# Minibinder mutations against a DUF2283 domain-containing protein

The target is a DUF2283 domain-containing protein.

Target sequence: MKIEYDSKHDLMNIEFLPGEPIVDSLEVNGVVIDYGKDGKIVSIEILDASERTQKDPLGKLDFSVIRDAVAV

Starting binder sequence: GKEEIARELRELLEKIVDDPSSENLVAARRFMRNNGVPKYFWYRVGRAWSALKKVVDAAEANGGEDGGLEDVVEARAAFADFVDEFIEELLRQ

Predicted complex (target, then binder):
Amino acid sequence: MKIEYDSKHDLMNIEFLPGEPIVDSLEVNGVVIDYGKDGKIVSIEILDASERTQKDPLGKLDFSVIRDAVAV
Amino acid sequence: GKEEIARELRELLEKIVDDPSSENLVAARRFMRNNGVPKYFWYRVGRAWSALKKVVDAAEANGGEDGGLEDVVEARAAFADFVDEFIEELLRQ
């Protein structure tokens, strides 16, 4: 999985399946979802990414994984 | 070839000048991705499309008030200029 931000064009891209051919796409409100043959999401592009956050996307990125502890 | 890709891509981008719809964006993007055009170029199209669509949507929301129509004319001209510059750069690659 690759996440990139192009500051020149103000575009965030999330690649789930790099190199997978795209057979269909959907754009809604500047969010483009690319689909592969099995309906899997290949990538998501977010246009005007800086306008969708309170801060410049390059300025701060928090990344976390939320997990449940298994009670023994 | 490269020149055939550029000719077909110009046609797809020129449809956006008059109609910056989701369908016209997606068609151009899919063509570029599936023909090996580098990400730099399809990111440029996304930004240019968004800029034009915002102006068109704003004019529609205002019911065609003065200034909004002039903004659409200017934005369409800017996108047409972008198409020329974009294709020139693509062919220089």

All structures and binding changes here are computed predictions, not measurements.

## The contact faces of helices 2 and 3

The first mutant is Val26Ala + Arg47Asp. In the starting binder, Val26 on helix 2 rests against target Ser25, and Arg47 on helix 3 lies against target His9. Given these mutations, the binder will likely bind the target worse, so the starting design remains the parent sequence. The mutant cannot be placed reliably on the target. Alanine may cover too little surface, and aspartate may be repelled by this largely acidic site.

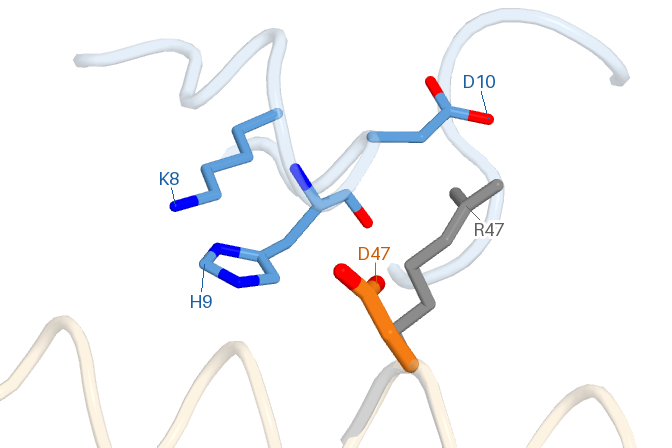
Arg47Asp overlaid on the parent's pose near target Lys8, His9 and Asp10, with the old side chain gray, the new one orange and target residues blue. The close-ups each come from a single predicted structure, whose polar contacts are dashed; only those that persist from model to model count as bonds in the text.

Asn34Phe + Tyr43Ile changes an asparagine on helix 2 that grazes target Ile22, and a tyrosine on helix 3 that hydrogen-bonds to target Glu4 and Asn13 while touching Asp6, His9 and Leu11. The result is likely a poorer binder than the parent sequence. Its binding geometry is uncertain, but isoleucine has neither the hydroxyl nor the broad ring of tyrosine, a plausible source of the loss.

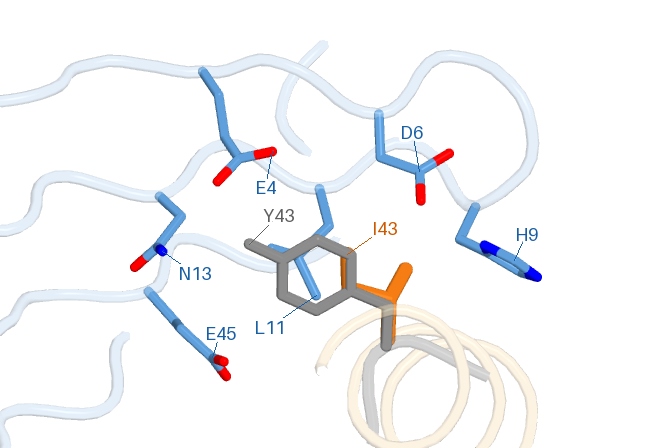
Tyr43Ile overlaid on the parent's pose among target Glu4, Asp6, His9, Leu11 and Asn13.

Val26Lys + Arg47Met returns to the binder residues that meet target Ser25 and His9. The pair is predicted to be detrimental to binding, and no dependable complex emerges. Lysine may fit poorly in place of the compact valine, while methionine keeps much of arginine's length but gives up a charge that could suit the acidic target.

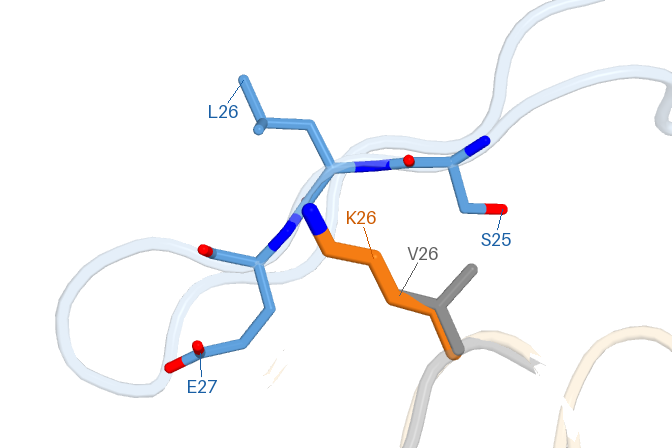
Val26Lys overlaid on the parent's pose beside target Ser25, Leu26 and Glu27.

In Arg30His + Trp49Gln, the outgoing arginine forms a salt bridge with target Asp24, and the tryptophan lies across target Glu27 and Leu47. Incorporating both mutations is expected to reduce affinity. The new contacts cannot be assigned with confidence. A short, mostly neutral histidine is unlikely to keep the salt bridge, and glutamine offers much less nonpolar surface than an indole ring.

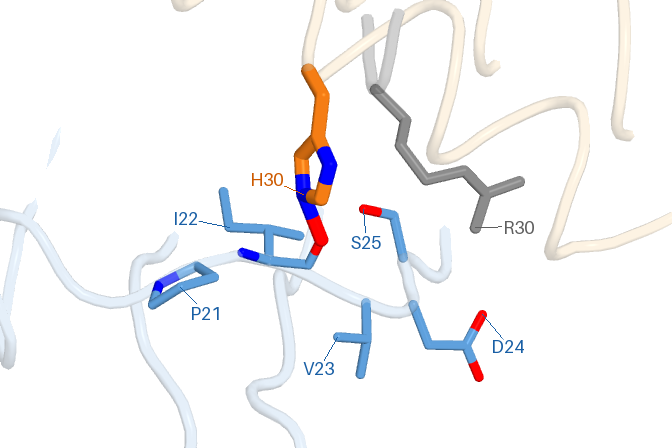
Arg30His beside target Ile22, Val23, Asp24 and Ser25.

## Around target Asp34, Lys8 and Leu47

Arg29His + Tyr40Glu alters both helices. Binder Arg29 contacts target Val32 and pairs with Asp34 and Glu45, while binder Tyr40 hydrogen-bonds to target Lys8 and leans on it and His9. With these mutations, the binder will likely bind the target better, and the mutant becomes the parent sequence.

His29 hydrogen-bonds to target Asp34, and Glu40 forms a salt bridge with target Lys8 while still touching His9. Binder Arg33 picks up a salt bridge to target Glu45, and binder Arg30 settles against target Asp24. The gain may come from the new charge pairs or from less crowding of arginines on helix 2, so neither mutation can be credited alone.

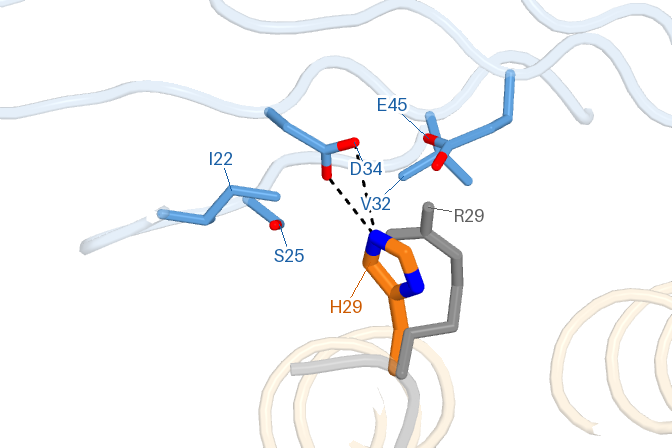
Arg29His with target Val32, Asp34 and Glu45.

Glu40Asp + Trp49Ala shortens the glutamate paired with target Lys8 and removes the ring covering target Glu27 and Leu47. This is likely a far poorer binder than the parent sequence, with no trustworthy bound arrangement. Alanine probably leaves the tryptophan's patch uncovered, and aspartate may fall short of the lysine.

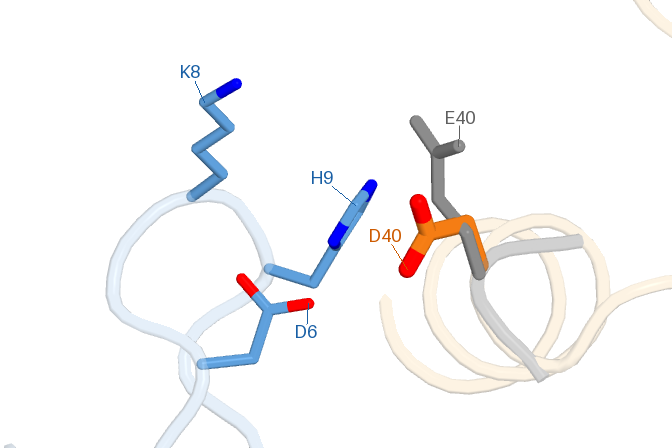
Glu40Asp near target Asp6, Lys8 and His9.

His29Asn + Arg33Met replaces both binder partners of target Asp34, of which the arginine also reaches target Glu45 and Ile22. Applied to this binder, the pair is predicted to be strongly detrimental to binding. How the mutant would sit is unclear. Methionine could still contact the isoleucine, but without a positive charge it probably leaves the neighboring carboxylates uncompensated.

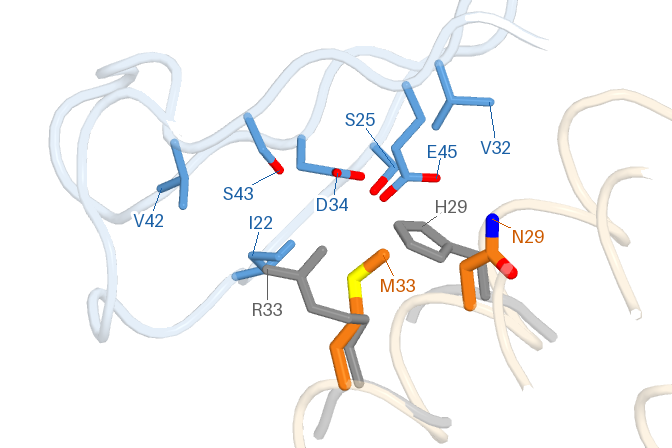
His29Asn + Arg33Met with target Ile22, Asp34, Ser43 and Glu45.

Trp42Met + Gly46Ile redistributes bulk along helix 3, where the tryptophan contacts target Val32 and the glycine only skims target Leu47. Incorporating the pair is expected to leave affinity about the same, and the parent sequence is kept.

Ile46 fits against target Leu11 and Leu47, but Met42 makes no lasting contact. Binder Arg30 and Arg47 gain packing on target Val23 and Leu47, respectively. Meanwhile binder Arg33, Trp49 and Ser50 lose their respective links to target Glu45, Leu47 and Asp48, and binder Glu40 nears the like-charged target Asp6. Gains and losses appear to cancel.

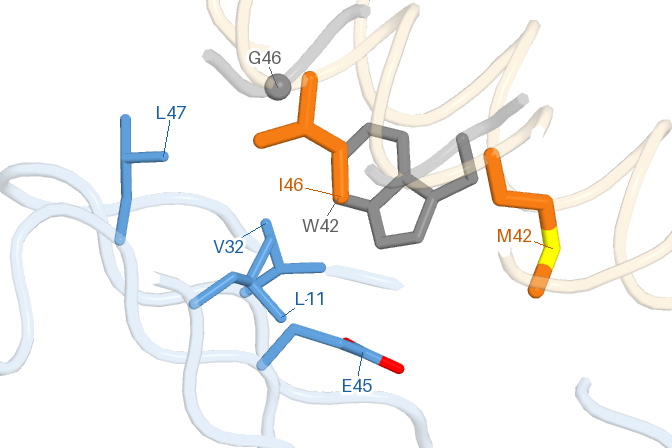
Trp42Met + Gly46Ile facing target Leu11, Val32, Glu45 and Leu47.

## Polar contacts near target His9, Glu27 and Asp48

Glu40Lys + Ser50Ala reverses the charge facing target Lys8 and removes the hydroxyl that hydrogen-bonds to target Asp48. If the binder is given these mutations, it will likely bind the target worse. Lys40 only brushes target His9, and Ala50 hardly reaches target Leu47 and Asp48. Losing the salt bridge and the hydrogen bond with little in return probably explains the decline.

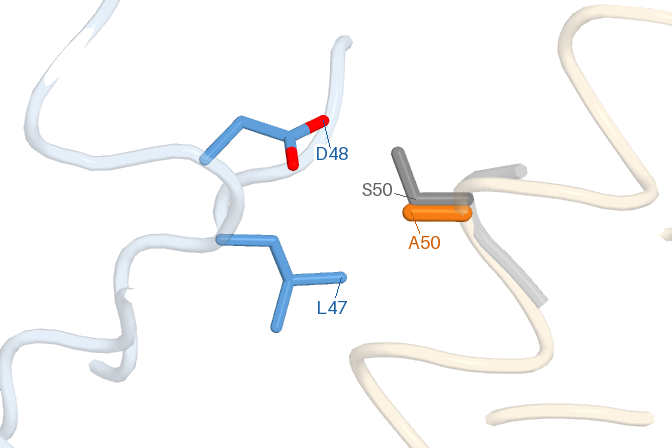
Ser50Ala beside target Leu47 and Asp48.

Ser22Lys + Glu40Ser replaces a serine on helix 2 that hydrogen-bonds to target Glu27, along with the glutamate that meets target Lys8 and His9. The mutant is likely a much poorer binder than the parent sequence, and its placement is unresolved. Lysine complements glutamate in charge but may be too long for the space that serine occupies, and Ser40 cannot form a salt bridge.

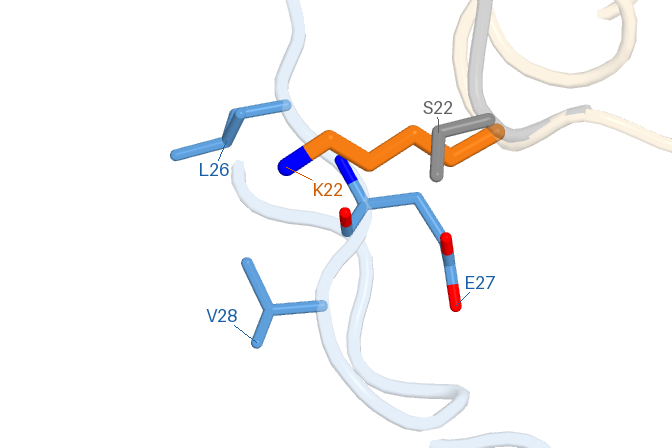
Ser22Lys overlaid on the parent's pose near target Leu26, Glu27 and Val28.

Arg44Asp + Trp49Arg changes an arginine lying against target His9 and the tryptophan over target Glu27 and Leu47. The combination is predicted to be highly detrimental to binding. Without a reliable complex the reason is tentative: aspartate adds negative charge toward an acidic target, and arginine is a poor substitute for a broad hydrophobic ring.

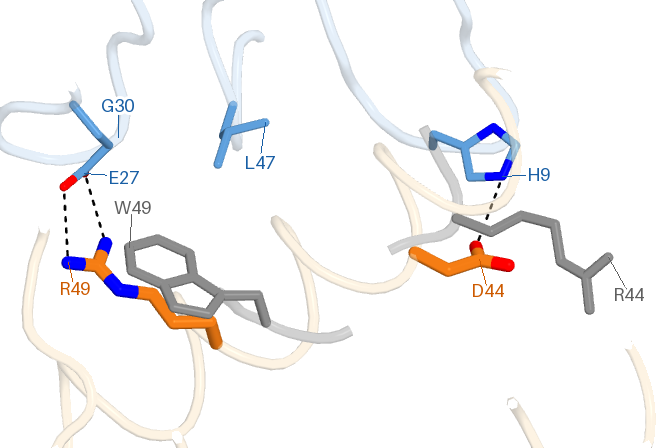
Arg44Asp + Trp49Arg with target His9, Glu27 and Leu47.

Val26Gln + Arg44Asn puts amides in place of the valine, which in this parent spans target Ser25, Leu26 and Glu27, and the arginine beside target His9. Incorporating them is expected to reduce affinity sharply. No convincing bound structure results. Glutamine may pack less neatly than valine along the target strand, and asparagine may be too short to reach the histidine.

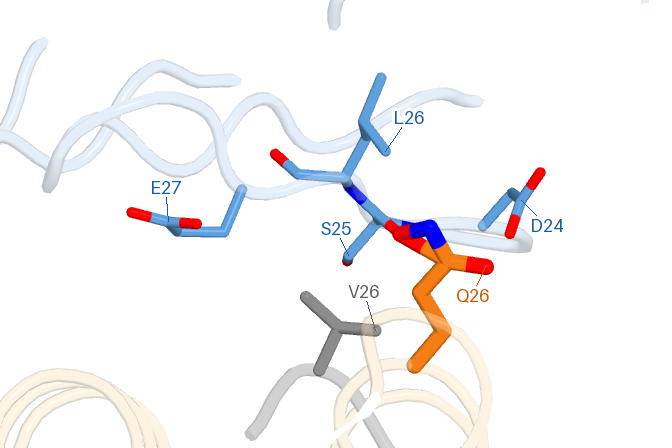
Val26Gln alongside target Asp24, Ser25, Leu26 and Glu27.

## The target's Val32 and Leu47 patch and its surroundings

In Leu25Phe + Arg33Lys, both on helix 2, the original leucine touches target Glu27, while the arginine contacts target Ile22 and pairs with Asp34 and Glu45. Given these mutations, the binder will likely bind the target better, and this mutant becomes the parent sequence.

Phe25 keeps the contact with target Glu27 and extends to Val32 and Leu47. Lys33 retains the arginine's contacts and adds a hydrogen bond to target Ser43, and binder His29 now rests on target Val32. Fuller coverage of the hydrophobic patch with the salt bridges intact is a plausible reason, though the two mutations are not tested separately.

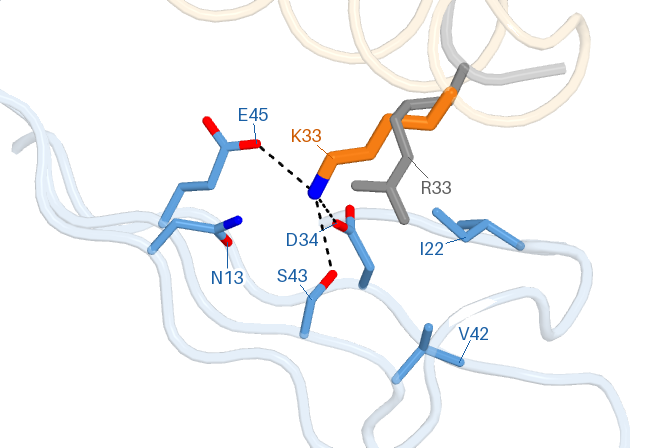
Arg33Lys among target Ile22, Asp34, Ser43 and Glu45.

Glu40Asp + Arg47Lys preserves the charges of the binder residues that pair with target Lys8 and lie against target His9. The mutant is likely on par with the parent sequence and is not carried forward. Lys47 still contacts the histidine, while Asp40 loses the salt bridge and sits near the like-charged target Asp6. That bridge may matter little here, or the lysine may offset its loss.

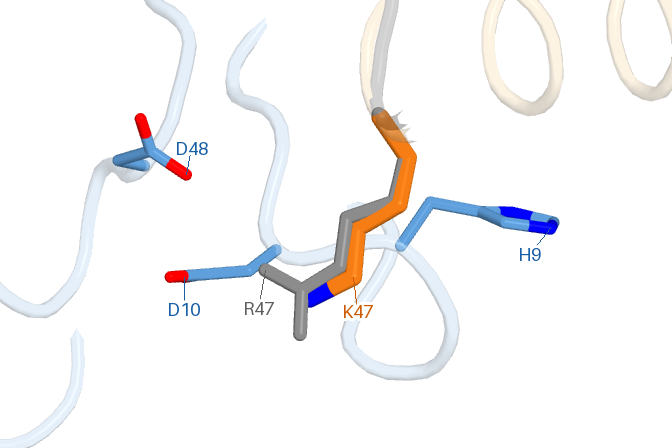
Arg47Lys near target His9, Asp10 and Asp48.

Phe25Asn + Trp49Arg removes two aromatic rings that both cover target Glu27 and Leu47, with the phenylalanine also reaching target Val32. Applied to this binder, the pair is predicted to be detrimental to binding. Both new side chains engage target Glu27, Asn25 by a hydrogen bond and Arg49 by a salt bridge. Binder Arg47 gains contact with target Leu47, but binder His29 loses its hold on target Val32 and Asp34. The new polar bonds apparently do not repay these losses and the missing aromatic packing.

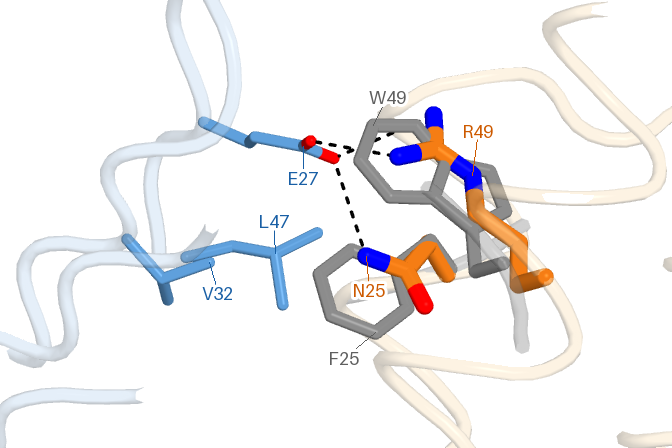
Phe25Asn + Trp49Arg with target Glu27, Val32 and Leu47.

Trp42Ile + Arg47Lys changes a tryptophan that now only grazes target Asn13, Glu15 and Glu45, and the arginine against target His9. Incorporating the pair is expected to boost affinity, and the mutant becomes the parent sequence. Ile42 makes marginal contact with target Glu45, and Lys47 stays against the histidine, so the contacts do not explain the gain. The smaller isoleucine may simply be easier to accommodate.

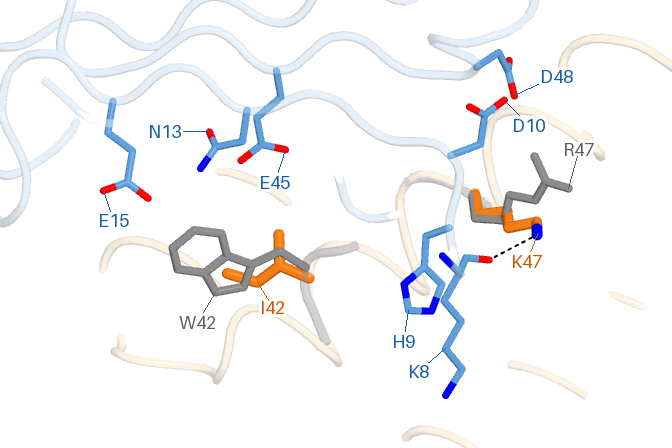
Trp42Ile + Arg47Lys with target His9, Asn13, Glu15 and Glu45.

Val26Tyr + Gly46Leu enlarges the valine resting on target Ser25 and Glu27 and the glycine just within reach of target Leu47. With these mutations, the binder will likely bind the target worse, so the parent sequence stands.

Tyr26 lies along target Ser25 to Glu27 and hydrogen-bonds to the latter's backbone, while Leu46 meets target Leu11, Val32, Glu45 and Leu47. Binder Arg30, Asn34 and Lys47 also gain contacts. However, binder Ser22 and Phe25 both lose target Glu27, which suggests that the added bulk shifts helix 2 away from more useful interactions.

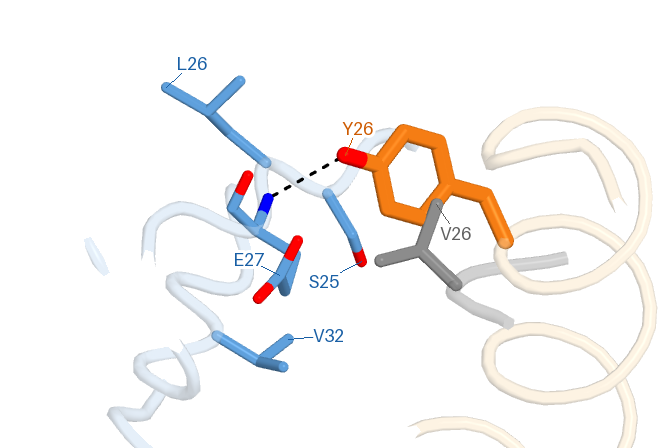
Val26Tyr beside target Ser25, Leu26, Glu27 and Val32.

## The whole interface

The best design carries Leu25Phe + Arg29His + Arg33Lys + Tyr40Glu + Trp42Ile + Arg47Lys. It is predicted to bind far better than the starting binder, and its interface is modelled with confidence.

Final binder sequence: GKEEIARELRELLEKIVDDPSSENFVAAHRFMKNNGVPKEFIYRVGKAWSALKKVVDAAEANGGEDGGLEDVVEARAAFADFVDEFIEELLRQ

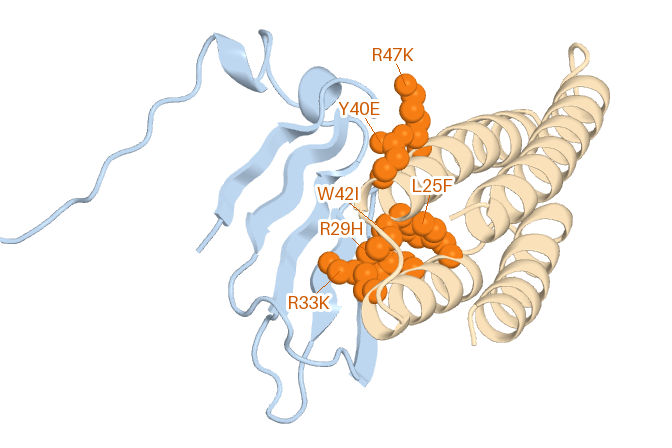
The final complex, with the target pale blue, the binder pale orange and side chains that differ from the start as orange spheres.

The predictions favor aromatic packing surrounded by well-fitted polar contacts, although the paired mutations make each position's preference an inference. Binder Phe25 and Trp49 cover target Glu27 and Leu47, with the phenylalanine extending to Val32. Binder Tyr43 supplies a ring for target His9 and Leu11 and a hydroxyl for target Glu4 and Asn13.

On helix 2, the favored side chains are a small hydrogen-bond donor at 22 for target Glu27, a compact valine at 26, histidine at 29 for target Asp34, and a positive residue at 33 for target Asp34 and Glu45. On helix 3, they are an acidic residue at 40 near target Lys8, isoleucine at 42, long basic residues at 44 and 47 beside target His9, and serine at 50 for target Asp48. Binder Lys39 pairs with target Glu4 and Glu15, and binder Lys54 with target Asp48 and Glu51, though neither lysine is varied.

The predictions disfavor mutants that strip the rings from binder positions 25, 43 or 49, remove positive charge at 30, 33, 44 or 47, or enlarge 22 or 26. Extra contacts appear to help little when they displace those already holding the helices against the target.